# Minibinder design against PTS lactose/cellobiose transporter subunit IIA

Target, PTS lactose/cellobiose transporter subunit IIA from Eubacteriales: MAELLYCDDDEIVQVAMQIIIESGEARKSIAQALDFIAVFDFENARLQISEANQHICKAHNAQTARMQAEISQANPFTPSILFNHAQDTLMTVMSEIHLTEKHLTVFENFYKLLPAKEEK

Starting binder: HRVLSAAEIRRRNRAIVAHAKRVLRRMAEAILQHMEETGDDNEERRSLLRAVIRDPTDEAVERLIEALSRNPVFAGAGKGFELIFRAMRAAERQ

The predicted pose of the binder on its target:
Amino acid sequence: MAELLYCDDDEIVQVAMQIIIESGEARKSIAQALDFIAVFDFENARLQISEANQHICKAHNAQTARMQAEISQANPFTPSILFNHAQDTLMTVMSEIHLTEKHLTVFENFYKLLPAKEEK
Amino acid sequence: HRVLSAAEIRRRNRAIVAHAKRVLRRMAEAILQHMEETGDDNEERRSLLRAVIRDPTDEAVERLIEALSRNPVFAGAGKGFELIFRAMRAAERQ
């Protein structure tokens, strides 16, 4: 009886931790992208945003697999808390990526207006 | 929706604590696996993770949370440990 309450928790914990960790990796790439934006290195900023999006794709794929398993939840108390945290983290980092993309666009457009452009 | 007796509540709370400890070990294993996959050889973090995997005592978990919170990749995981740890501690006190 107790085993039925906890049988599938390893997979649920693994999925939640994958979402959280991949979101952390994306956040690291976002920080690097912002550092590149700060020195007008928009090519490397884009590469770091692309790395962040790859990590988010991994987190999203794990999220989808978890949604399919949730109907048969054996113990909603502990894994639900961790999974809710994972969801919050993922949503936060997705917003950070979007904001970083807007930062890149704004600063790249300002850079194009600067007198330091190549002389004709 | 039946009201639980005091003895039934204590059994439920012990089951919650045992489950939370298993979750804490699995969370630590997930981080250790990620570190292996990415070549992250931070010895302090590995030692703290192994301590929780071996026995998730209050001290081991608290030390791990502190170490994870200082790393941008793992700060979210540190919050996850804190949430599970709080739920476990609440069940221990009832």

All structures and binding effects described here are computed, not measured.

## Helix 4 and the middle of helix 1

The first step makes two changes in the binder's helix 4, F74->W + L83->I. F74 grazes target I21, and L83 rests against target I81 and H85. Predicted binding moves in neither direction, so the starting design remains the template. Both replacements keep their partners, probably because they preserve the hydrophobic character, although binder V73 loses target E25.

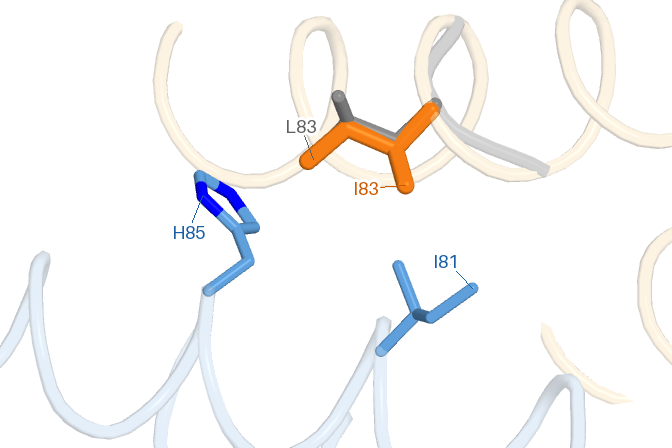
L83->I beside target I81 and H85, with the old side chain gray, the new one orange and target residues blue, as in all close-ups. The close-ups each come from a single predicted structure, whose polar contacts are dashed; the description keeps to bonds found in a majority of the models.

M27->L + P72->H + L83->S alters the helix 1 methionine lying on target M17 and L82, a loop proline brushing target G24, and the leucine on target I81 and H85. The predicted affinity trails the template's by a wide margin. L27 keeps both partners and H72 reaches target K28, but S83 only skims I81. A small polar serine plausibly leaves that patch uncovered.

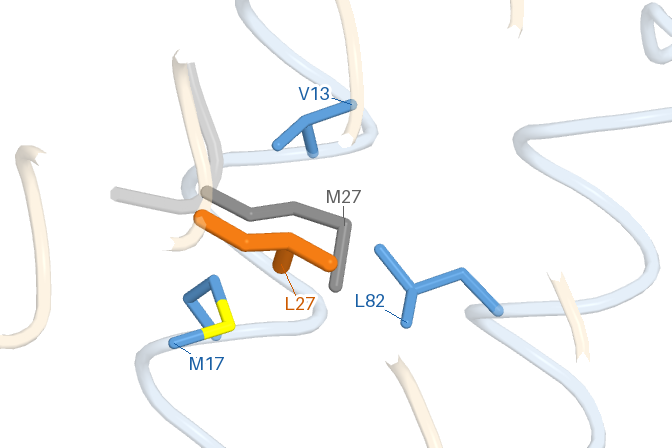
M27->L with target V13, M17 and L82.

In R22->F + M27->P + I31->V, R22 has no lasting contact, M27 meets target M17 and L82, and I31 meets M17. The predicted effect is weaker binding. F22 stays uninvolved, P27 adds target V13, and V31 only brushes M17 and I21. Proline may disturb helix 1, while the shorter valine covers less surface.

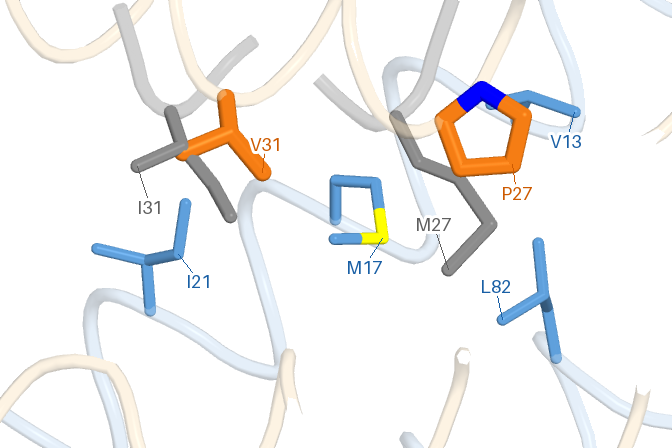
M27->P + I31->V with target V13, M17, I21 and L82.

M27->R + L83->F replaces the side chains on target M17 and L82 and on target I81 and H85. The pair is predicted to weaken binding greatly. The model cannot place the binder reliably. A charge between hydrophobic residues could be costly, as could the larger ring at 83.

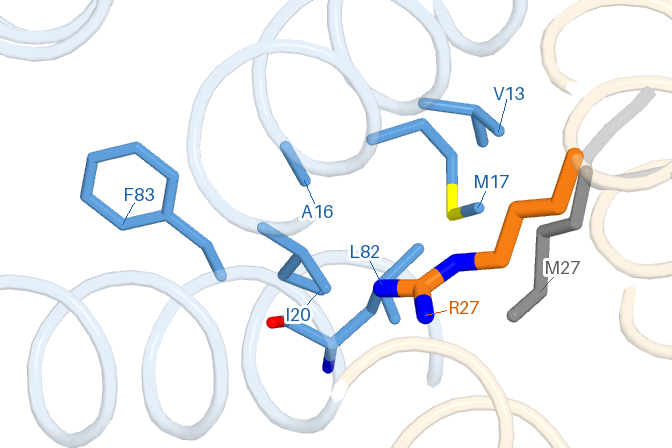
M27->R laid onto the earlier design's pose, with target V13, A16, M17, I20, L82 and F83.

## Early helix 1, the loop and the start of helix 4

A15->M + R22->F changes an alanine that just reaches target Y6 and an arginine with no persistent partner. Predicted affinity goes down sharply. No dependable binding position emerges. Since the earlier F22 variant still docked, crowding by M15 is a possibility, though untested alone.

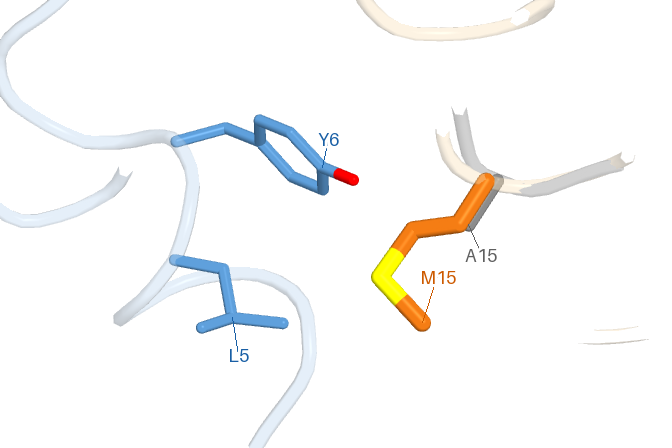
A15->M superimposed on the earlier design's pose, with target L5 and Y6.

Next is V23->R + V73->L + A77->G. V23 sits on target V13, loop residue V73 on target G24, E25 and K28, and A77 lightly on target M17 and I20. Modelled binding turns steeply downward. The docking becomes uncertain; arginine may suit the hydrophobic V13 poorly, and glycine may loosen helix 4.

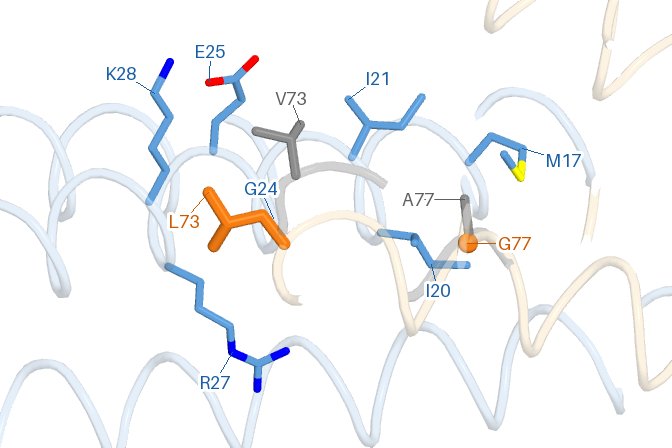
V73->L + A77->G laid onto the earlier design's pose, with target M17, I20, I21, G24, E25, R27 and K28.

S47->A + G76->D changes a helix 2 serine with no regular target contact and a helix 4 glycine whose backbone hydrogen-bonds to target H85. The predicted affinity exceeds the template's, and this variant becomes the new template. D76 keeps the hydrogen bond, forms a salt bridge with target R27 and touches target T89. Charge pairing is a plausible contributor, but A47, though making no contact, might also help by favoring a helix.

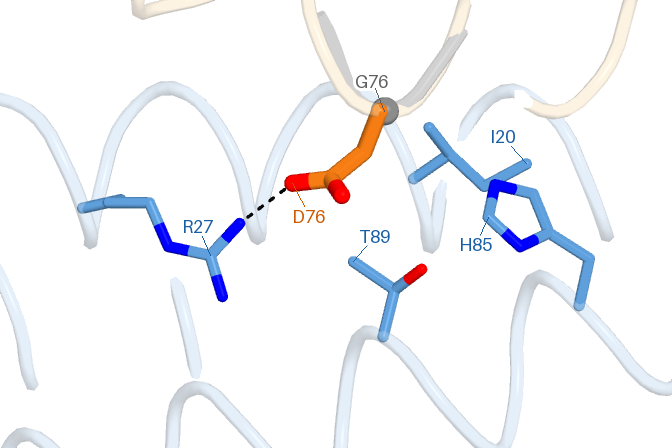
G76->D with target I20, R27, H85 and T89.

## The faces opposite target D10, M17 and H85

In R26->Y + K79->L + G80->V, R26 forms a salt bridge with target D10 and touches target V13, K79 lies along target H85, and G80 skims target L82 and H85. The predicted effect is much weaker binding. The binder shifts: Y26 meets target D9, D10 and V13 and gains a backbone hydrogen bond with Q14, V80 presses on L82, and both L79 and L83 lose H85. The lost charge pair and added bulk at 80 may both matter.

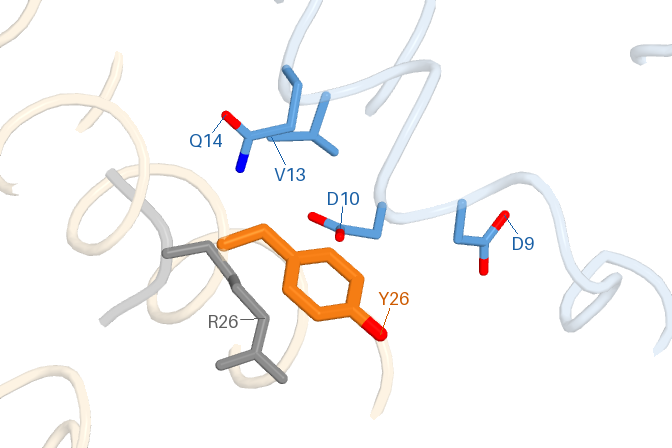
R26->Y with target D9, D10, V13 and Q14.

M27->F + L83->F + I84->A acts on residues touching, respectively, target M17 and L82, target I81 and H85, and I81 again. It is expected to weaken binding severely. Both rings keep the old partners and F27 adds target V13, while A84 loses touch. The rings may fit less well despite reaching the same residues, or the smaller alanine may leave a gap.

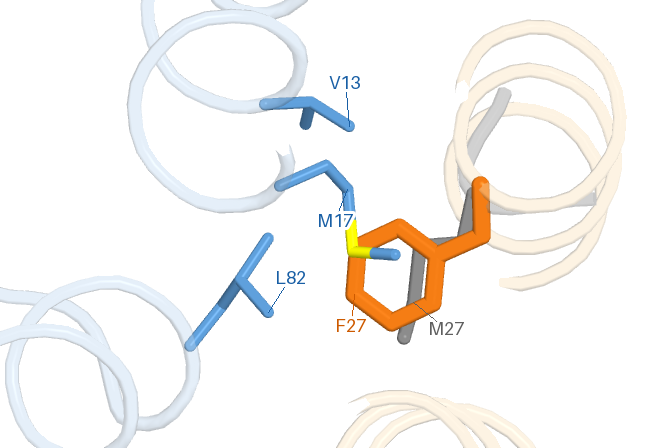
M27->F with target V13, M17 and L82.

A30->Y + K79->I replaces an alanine on target M17 and the lysine on target H85. Predicted affinity stays about the same, and the template is kept. Y30 spreads across target Q14, M17, Q18 and I21, and I79 retains H85, but binder R26 loses target V13. Gains and losses may cancel.

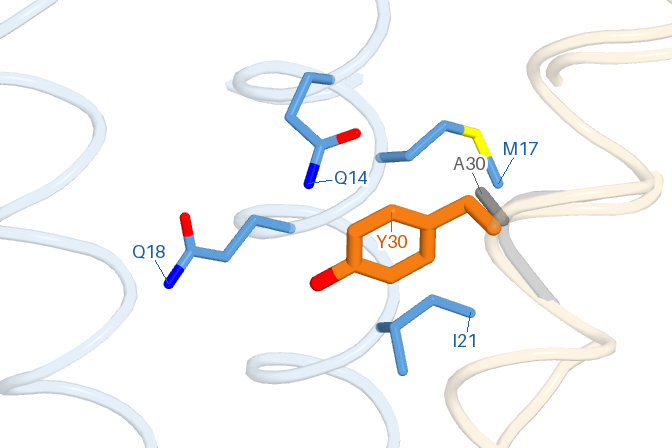
A30->Y with target Q14, M17, Q18 and I21.

R22->Q + G80->K follows. In this template R22 forms a salt bridge with target D10, while G80 lies just within reach of target L82 and H85. The computed direction for binding is far downward. The complex has no reliable arrangement. Glutamine lacks the charge for D10, and lysine, like valine earlier, may need more room than position 80 offers.

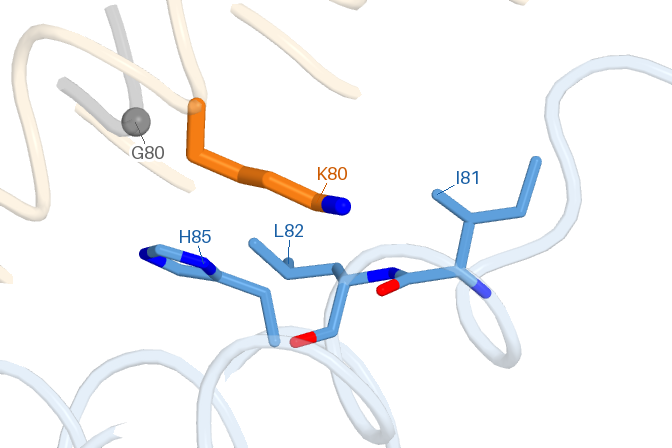
G80->K with target I81, L82 and H85.

I31->L + L83->F + I84->V exchanges hydrophobic residues: I31 on target M17, L83 on target I81 and H85, and I84 on I81. The modelled affinity falls far short of the template's. L31 moves to target I21, F83 keeps its partners, V84 only grazes target L82, and binder V73 loses target E25. Shape seems to matter as well as hydrophobicity; every F83 variant fares badly, though always with other changes.

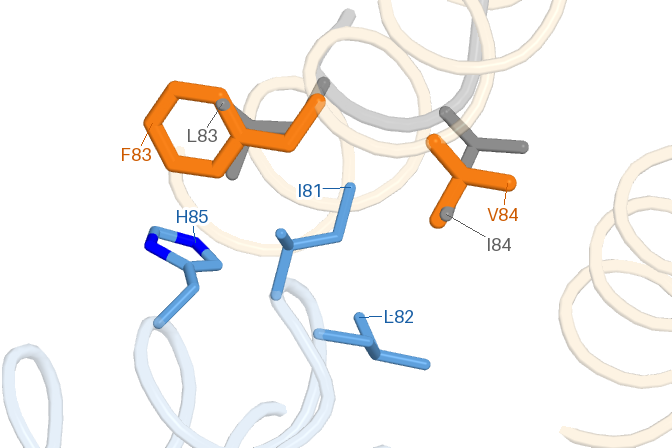
L83->F + I84->V with target I81, L82 and H85.

R22->A + I31->L + L83->A alters the residues paired with target D10, target M17, and target I81 and H85. Binding is predicted to be far weaker. A22 loses its contact, L31 again moves to target I21, A83 hardly reaches I81, and binder V73 loses target E25. New contacts from binder H19 to target P79 and binder I84 to target T78 apparently cannot make up for these losses.

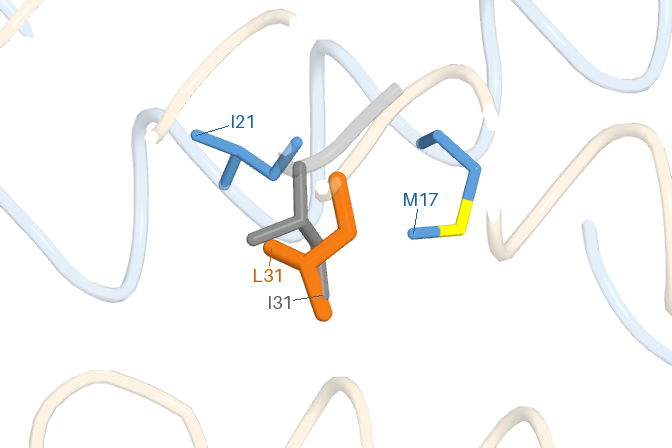
I31->L with target M17 and I21.

## Positions 19 and 30 and the rim of the interface

In H19->N + A30->Y + A90->R, H19 touches and hydrogen-bonds to target D9, A30 touches target M17, and A90 has no consistent partner. The combination is predicted to strengthen binding and becomes the template. N19 settles against target Y6, Y30 covers target Q14, M17, Q18 and I21, and R90 stays clear. The ring's broad coverage may help, but A30->Y gave no net gain alongside K79->I, so no single change earns the credit.

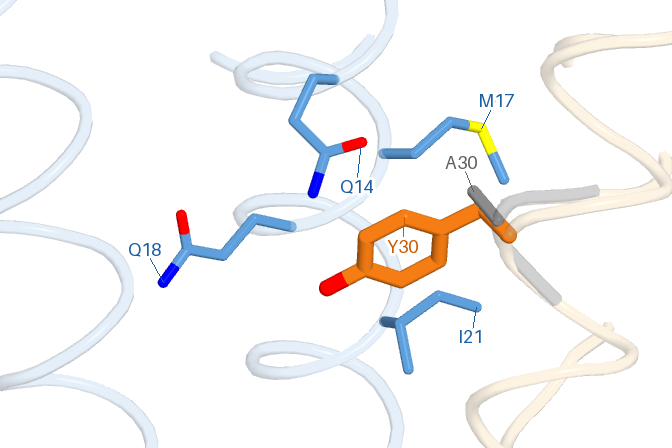
A30->Y with target Q14, M17, Q18 and I21.

N19->K + Y30->H + M88->F changes the asparagine on target Y6, the tyrosine spanning target Q14, M17, Q18 and I21, and a methionine without a regular contact. Predicted affinity goes down. K19 forms a salt bridge with target D9 and touches P79, F88 stays uninvolved, and H30 keeps only Q14 and M17. Binder R26 no longer nestles against target D10, and binder F74 loses target I21. Reduced coverage may outweigh the new charge pair.

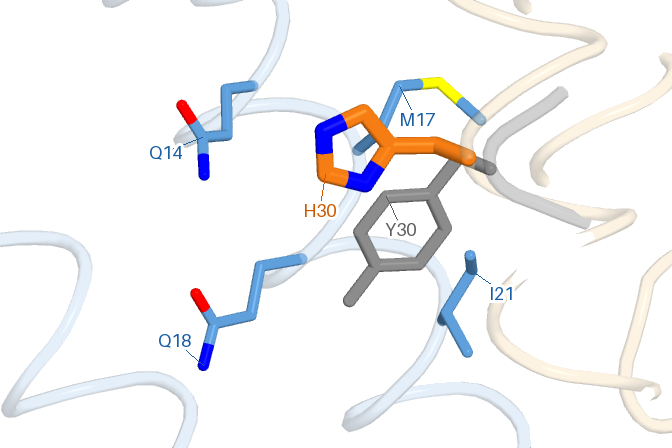
Y30->H with target Q14, M17, Q18 and I21.

V73->F + L83->G + M88->L involves the valine on target G24, E25 and K28, the leucine on target I81 and H85, and the noncontacting M88. The predicted trend in binding is downward. F73 keeps the same partners and L88 gains none, while G83 scarcely reaches I81. As with serine and alanine, position 83 is probably left underfilled.

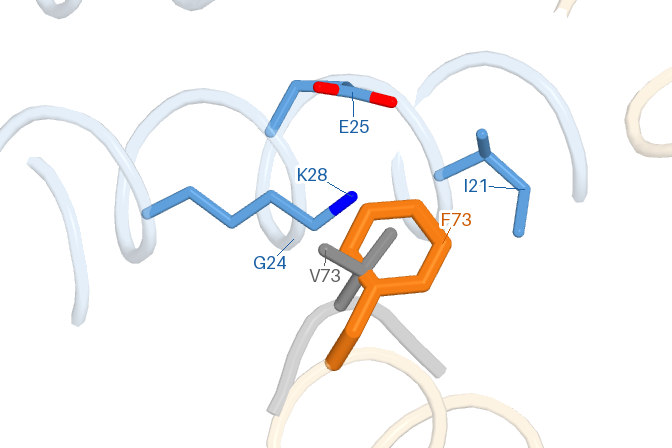
V73->F with target I21, G24, E25 and K28.

In Y30->F + A77->L + L83->I, Y30 covers target Q14, M17, Q18 and I21, A77 skims target M17, I20 and I21, and L83 meets target I81 and H85. The expected affinity trails the template's. F30 and I83 keep their partners and L77 presses more firmly on its own, but binder H34 and V73 lose close contact with target E25, and binder F74 with I21. The larger L77 may push its neighbors away.

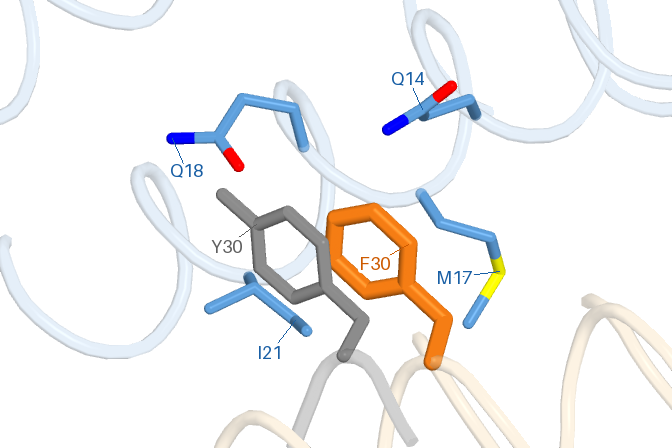
Y30->F with target Q14, M17, Q18 and I21.

## The charged edges

I16->V + D76->G shortens an isoleucine grazing target Y6 and reverts the aspartate that engages target R27, H85 and T89. Binding is expected to be neither stronger nor weaker, so the template stands. V16 loses contact, and G76 keeps only the backbone hydrogen bond to H85. The salt bridge to R27 therefore seems dispensable here, which casts doubt on its part in the earlier gain.

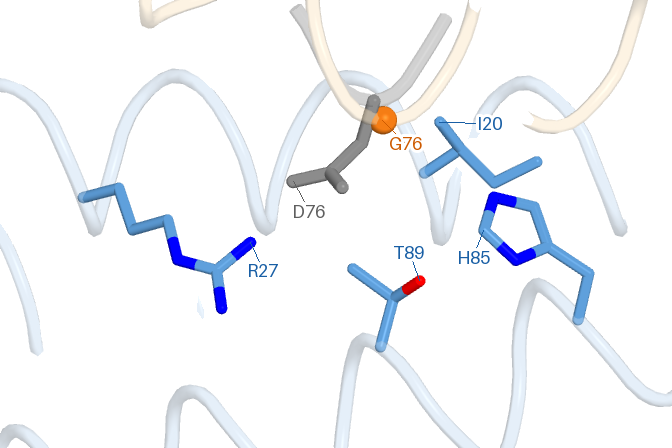
D76->G with target I20, R27, H85 and T89.

R22->S + I31->D replaces an arginine that pairs with target D10 and hydrogen-bonds to the backbone of target D8, plus the isoleucine on target M17. The changes are predicted to weaken binding drastically. The model finds no trustworthy placement. Serine cannot supply the charge pair, and aspartate probably sits badly against a hydrophobic methionine.

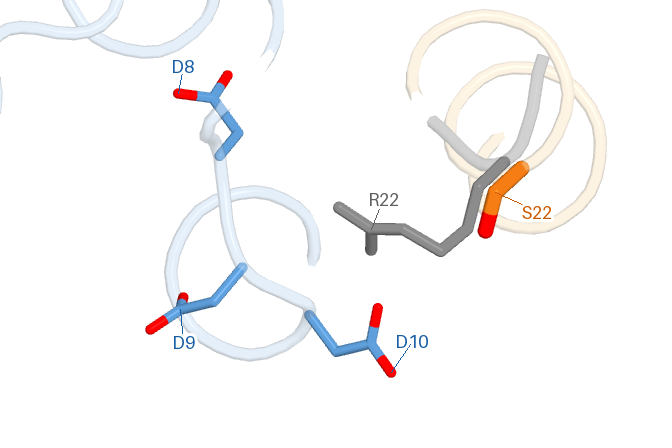
R22->S laid onto the earlier design's pose, with target D8, D9 and D10.

## The whole interface

The best design carries H19->N + A30->Y + S47->A + G76->D + A90->R. It is predicted to bind far better than the starting design, with a confidently modelled interface.

Final binder: HRVLSAAEIRRRNRAIVANAKRVLRRMAEYILQHMEETGDDNEERRALLRAVIRDPTDEAVERLIEALSRNPVFADAGKGFELIFRAMRRAERQ

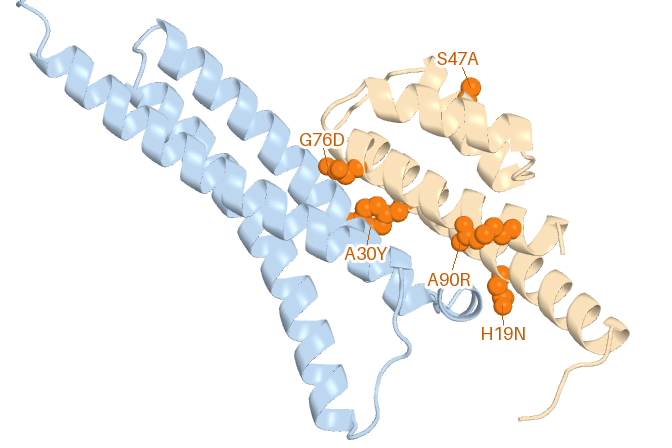
The final complex, with the target pale blue, the binder pale orange and side chains that differ from the start as orange spheres.

## What this target wants from a binder

The predictions favor a well-fitted hydrophobic center: binder V23 on target V13, M27 on target M17 and L82, I31 on target M17, and a medium aliphatic residue such as L83 on target I81 and H85. Tyrosine at binder position 30 extends this coverage to target Q14, Q18 and I21.

Around the center, they favor positive binder R22 and R26 facing target D10. Binder H34 hydrogen-bonds to target E25, with binder V73 alongside, while binder N19, F74 and K79 rest on target Y6, I21 and H85, respectively. Binder position 76 offers a backbone hydrogen bond to target H85, and its charge appears optional.

The models disfavor charges at binder positions 23, 27 and 31, proline at 27, tiny or aromatic residues at 83, added bulk at 77 or 80, and loss of either arginine facing target D10. Every step combines changes, so these preferences are inferred from combinations.